The target is phosphoribosyl-ATP pyrophosphatase from Bacillales.

Target sequence: MNELEQIIAKRDAERPEGSYTTYLFEKGVDKILKKVGEEAAEVIIAAKNRSHDELKWEAADLLYHLLVLLREQKLPLDAVLATLAERHAQKTEAAEQT

Starting binder sequence: GKSAKELIKEAKKYIKELEREVNEDDGDDESLREFIERAKFIVRFLASADDDDDEDDRRSARRIARKLKNAIKSLIRQARRRRAAQ

All structures and binding outcomes here are computational predictions, and none has been measured.

## Mutant 1

In the starting binder, L32 grazes target K48, D54 hydrogen-bonds to target Y23 and forms salt bridges with target K27 and K31, and R63 pairs with target E42 while sitting near the like-charged target K35. What does L32->Y + D54->Y + R63->A do?

The mutant ranks lower than the start and has no reliable docked structure. Losing charge pairs at two sites is a plausible cause, though the three effects cannot be separated.

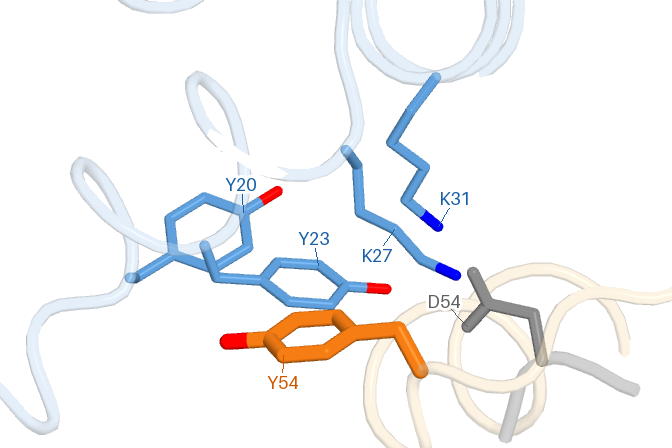
D54->Y is overlaid on the earlier design's pose near target Y20, Y23, K27 and K31, with the old side chain gray, the new one orange and target residues blue. Each close-up shows one of several predicted models, with close polar atoms joined by dashes; the description keeps to bonds found in a majority of the models.

## Mutant 2

Binder F45, in helix 2, lies against target K34, G37 and E38. How does F45->V fare?

Predicted affinity is lower, and the binder's placement becomes uncertain. Glycine has no side chain, so G37 probably leaves a shallow hollow on the target helix that a phenyl ring can cover and the shorter valine cannot.

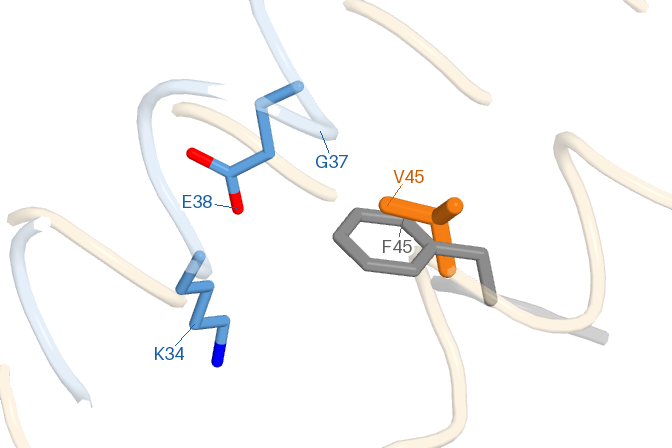
F45->V is shown with target K34, G37 and E38.

## Mutant 3

F45->Y + D54->E alters the ring over target G37 and the loop aspartate that meets target Y23, K27 and K31. What follows from these conservative substitutions?

The modelled interface deteriorates, with no dependable pose to inspect. Tyrosine adds a hydroxyl and glutamate lengthens the acid, so either site may be sensitive to exact fit.

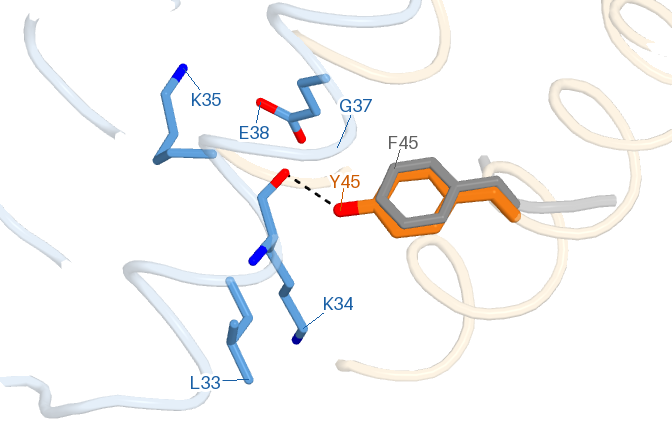
F45->Y is shown with target L33, K34, K35, G37 and E38.

## Mutant 4

Binder D56, in helix 3, forms salt bridges with target K31 and K35, and S60 skims target K35 and E38. What happens with F45->W + D56->S + S60->A, which also changes the ring over target G37?

The combination is computed to be unfavorable, and its docking is unresolved. Tryptophan may be too bulky, while serine gives up a charge facing the target's lysines. The starting binder remains the best design so far.

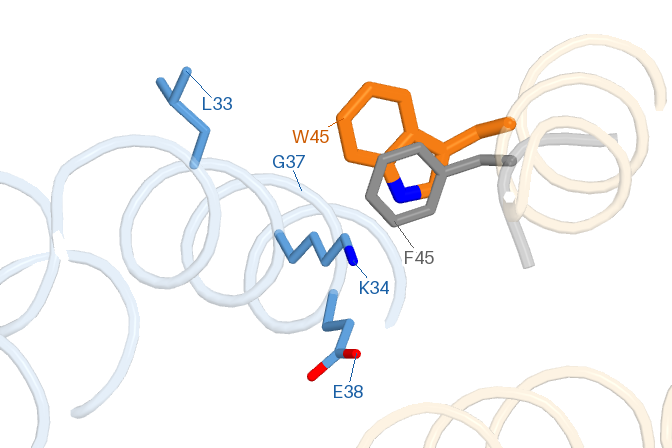
F45->W is shown with target L33, K34, G37 and E38.

## Mutant 5

Further along binder helix 3, A71 only brushes target I45 and N49, while L75 rests on target K48. How does A71->V + L75->Q compare?

It ranks higher and becomes the best design so far. V71 nestles against target I45, K48 and N49, and Q75 keeps the contact with K48, although binder S31 loses its hydrogen bond to that lysine. Valine plausibly fills space that alanine leaves empty, but neither substitution is tested alone.

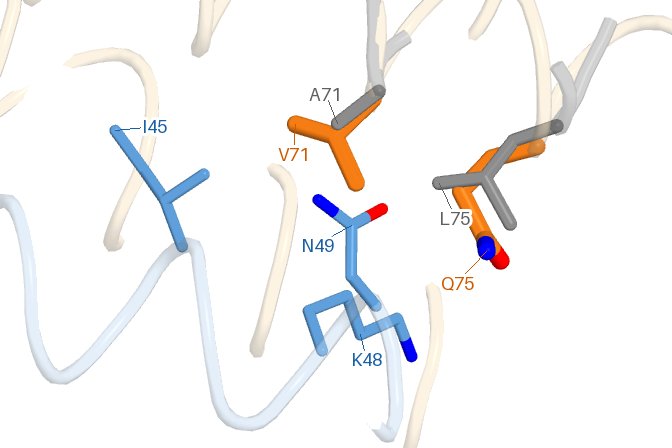
A71->V + L75->Q is shown with target I45, K48 and N49.

## Mutant 6

Binder K13, in helix 1, has no persistent contact with the target. What is the effect of K13->A?

Predicted affinity is essentially unchanged. A13 does not engage the target either, as expected for a position away from the interface, and the substitution is not kept.

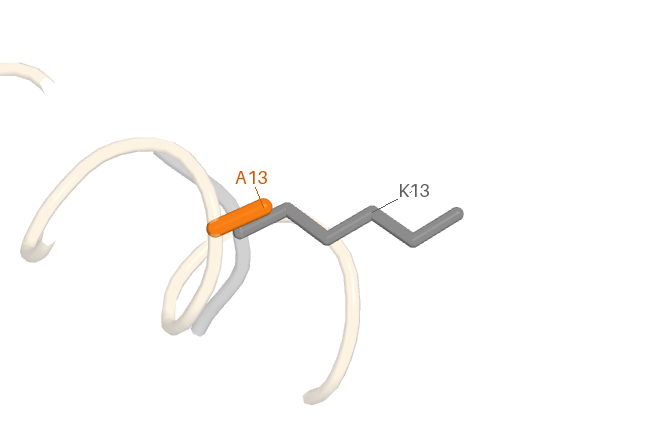
K13->A is shown, with no target residue near enough to draw.

## Mutant 7

Binder L32 lightly touches target K48, and Q75 lies against the same lysine. What does L32->Y + Q75->M do?

The modelled interface deteriorates relative to mutant 5. Y32 makes no lasting contact, M75 only grazes target K48, and binder V71 loses its packing on target I45. The hydrogen bond from binder S31 to target K48 returns, but apparently does not make up for the looser fit.

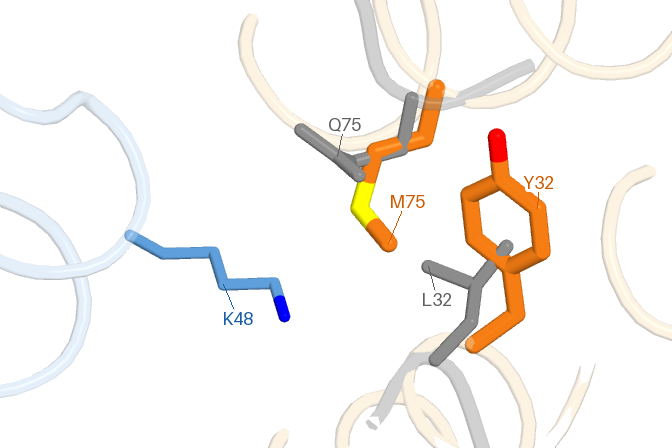
Q75->M + L32->Y is shown with target K48.

## Mutant 8

Binder F45 covers target K34, G37 and E38, and L68 in helix 3 leans on target I45. How does F45->H + L68->W fare?

Predicted affinity is much lower, and no trustworthy pose emerges. Histidine is smaller and more polar than phenylalanine, and tryptophan may crowd target I45, so both hydrophobic contacts could suffer.

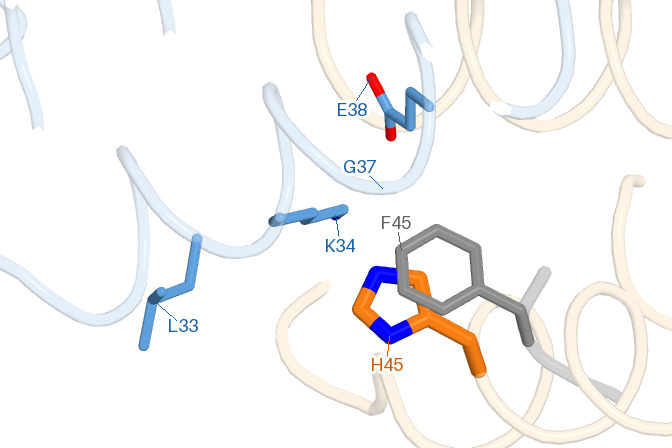
F45->H is shown with target L33, K34, G37 and E38.

## Mutant 9

Binder D51 lies at the edge of target K34, while K67 forms salt bridges with target E42, E54 and E58 and rests on target I45. What results from F45->W + D51->N + K67->I, which also replaces the ring over target G37?

This mutant ranks far lower, with no settled binding mode. Isoleucine cannot pair with the target's glutamates, a likely cost, though the enlarged ring or the neutralized aspartate could also contribute.

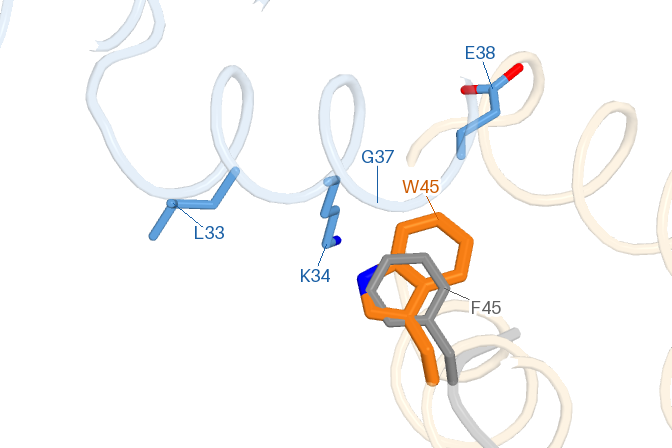
F45->W is shown with target L33, K34, G37 and E38.

## Mutant 10

In the best design so far, binder D54 hydrogen-bonds to target Y23 and pairs with target K27, and Q75 contacts target K48. What about D54->S + Q75->R?

The pair is computed to be strongly unfavorable, and the model cannot place the binder with confidence. Electrostatics may explain it: serine removes an acid beside one target lysine, and arginine puts a positive charge beside another.

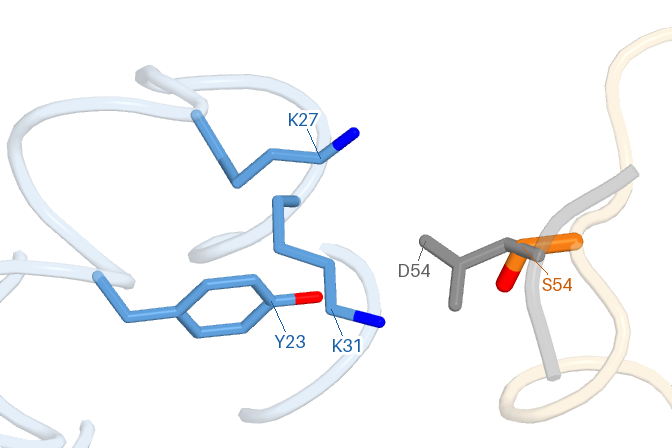
D54->S is shown with target Y23, K27 and K31.

## Mutant 11

Binder I42, in helix 2, sits on target A41 and I44, D56 pairs with target K31, and K67 reaches target E42, I45, E54 and E58. What does I42->M + D56->E + K67->G do?

The modelled interface deteriorates sharply, leaving no credible pose. Glycine removes the lysine's salt bridges and packing and tends to destabilize helices, so it is a natural suspect, but the other substitutions are not cleared. Mutant 5 remains the best design so far.

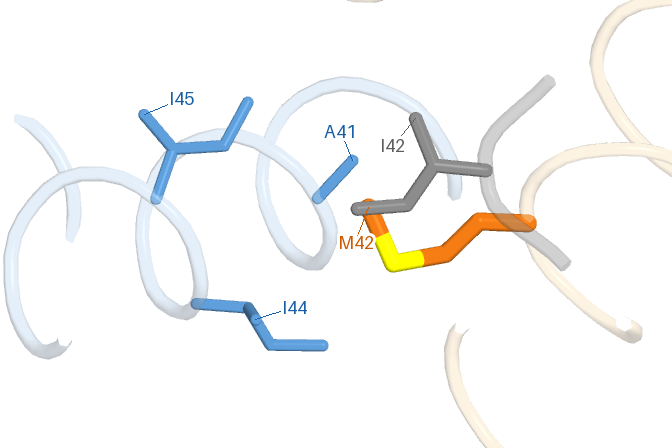
I42->M is shown with target A41, I44 and I45.

## Mutant 12

Binder A49, a turn along the helix from F45, touches target K34. How does A49->L compare?

Predicted affinity is higher, and this single substitution is carried forward. L49 contacts both K34 and E38 of the target. Binder S60 now packs against and hydrogen-bonds to target E38, while binder D54 loses its hydrogen bond to target Y23. Leucine probably helps by covering the nonpolar stems of the two charged side chains.

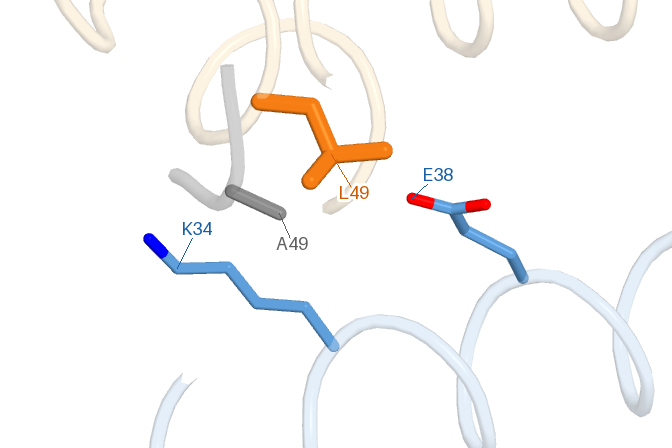
A49->L is shown with target K34 and E38.

## Mutant 13

Binder R38, in helix 2, now only skims target I44. D25 in a loop and A79 in helix 3 have no regular target contact. What happens with D25->A + R38->L + A79->L?

The mutant ranks higher, and all three substitutions are kept. L38 still only skims target I44, and A25 and L79 stay clear of the target, so the contacts do not explain the gain. Leucine may simply be a better neighbor than arginine for a hydrophobic residue.

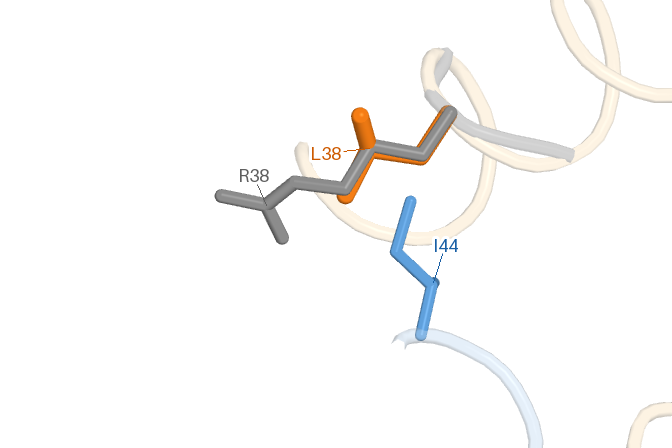
R38->L is shown with target I44.

## Mutant 14

Binder L38 is in light contact with target I44, and R63 forms a salt bridge with target E42 while lying near target K35. How does L38->I + R63->N fare?

It is computed to be unfavorable, so mutant 13 stays the best design so far. I38 packs against target I44, but N63 has no stable target contact. The lost salt bridge may outweigh both the added packing and any relief from repulsion by target K35.

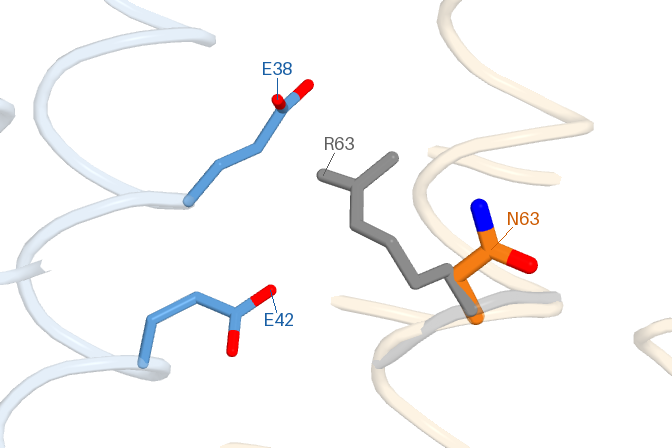
R63->N is shown with target E38 and E42.

## Mutant 15

Neither binder K12 in helix 1 nor binder E34 in helix 2 makes sustained contact with the target. What does K12->R + E34->T do?

The modelled interface improves, making this the best design so far. Neither new residue engages the target, yet binder S31 regains its hydrogen bond to target K48 and binder L38 settles onto target I44. The effect seems indirect, perhaps a small adjustment of helix 2.

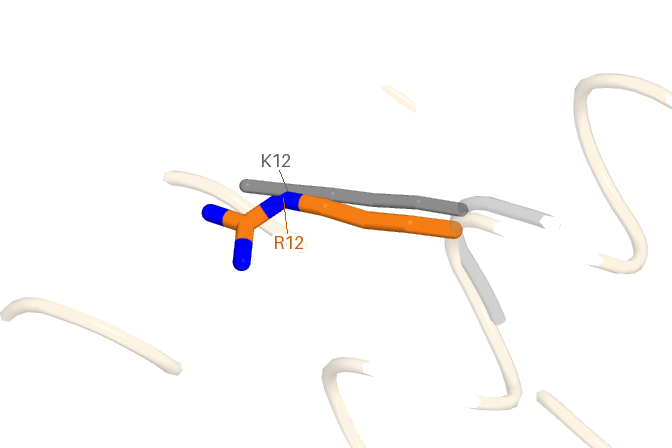
K12->R is shown, with no target residue close enough to appear.

## Mutant 16

Binder I42 rests on target A41 and I44, D54 meets target Y23, K27 and K31, and V71 fits against target I45, K48 and N49. What comes of I42->Y + D54->Y + V71->I?

Predicted affinity is far lower. Y42 hydrogen-bonds to the target backbone at G37 and A41 and still touches A41, but no longer packs on I44. Y54 leans on target K27 without the former salt bridges or hydrogen bond, while I71 keeps valine's partners. Binder D56 gains a hydrogen bond to target Y23, but binder S31 and Q75 lose their hold on target K48, as does binder L38 on target I44. The new hydrogen bonds apparently cannot repay the lost charge pairs and packing.

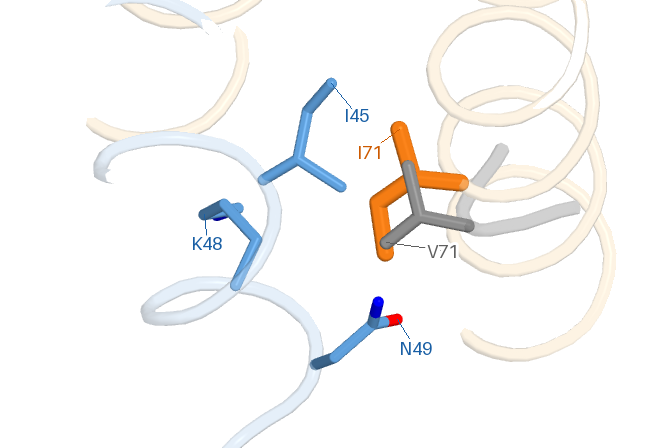
V71->I is shown with target I45, K48 and N49.

## What the predictions favor

The best design overall is mutant 15, which ranks far higher than the start and has a confidently predicted interface. It carries K12->R + D25->A + E34->T + R38->L + A49->L + A71->V + L75->Q + A79->L.

Final binder sequence: GKSAKELIKEARKYIKELEREVNEADGDDESLRTFIELAKFIVRFLASLDDDDDEDDRRSARRIARKLKNVIKSQIRQLRRRRAAQ

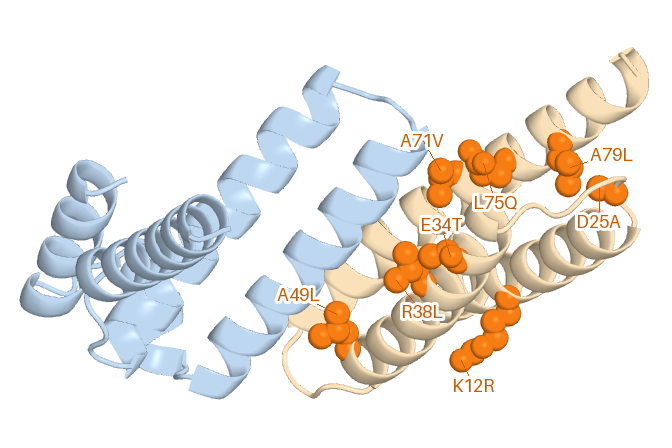
The final complex has the target in pale blue, the binder in pale orange and the side chains that differ from the start as orange spheres.

The predictions favor closely fitted hydrophobic side chains along the target helix running from K34 to K48. On binder helix 2, that means phenylalanine at 45 over target G37, leucine at 49 against target K34 and E38, and aliphatic residues at 38 and 42 by target I44. On helix 3, binder I64 lies on target E38 and E42, and binder L68 and V71 cover target I45. Binder S31, F35 and Q75 surround target K48. The evidence is cleanest for F45 and L49, the interface positions tested alone.

Around this core, the models favor complementary charges. Binder aspartates 52, 54, 56 and 57 face the target's K27, K31 and K34, binder R63 and K67 meet the acidic patch of target E42 and E58, and binder S60 hydrogen-bonds to target E38.

The changes to avoid are replacing binder F45 or D54, removing the charge at 56, 63 or 67, placing large aromatics at 42 or 68, and putting arginine beside target K48. Every mutant with such a change ranks lower, though most carry several substitutions, so the individual warnings remain inferences.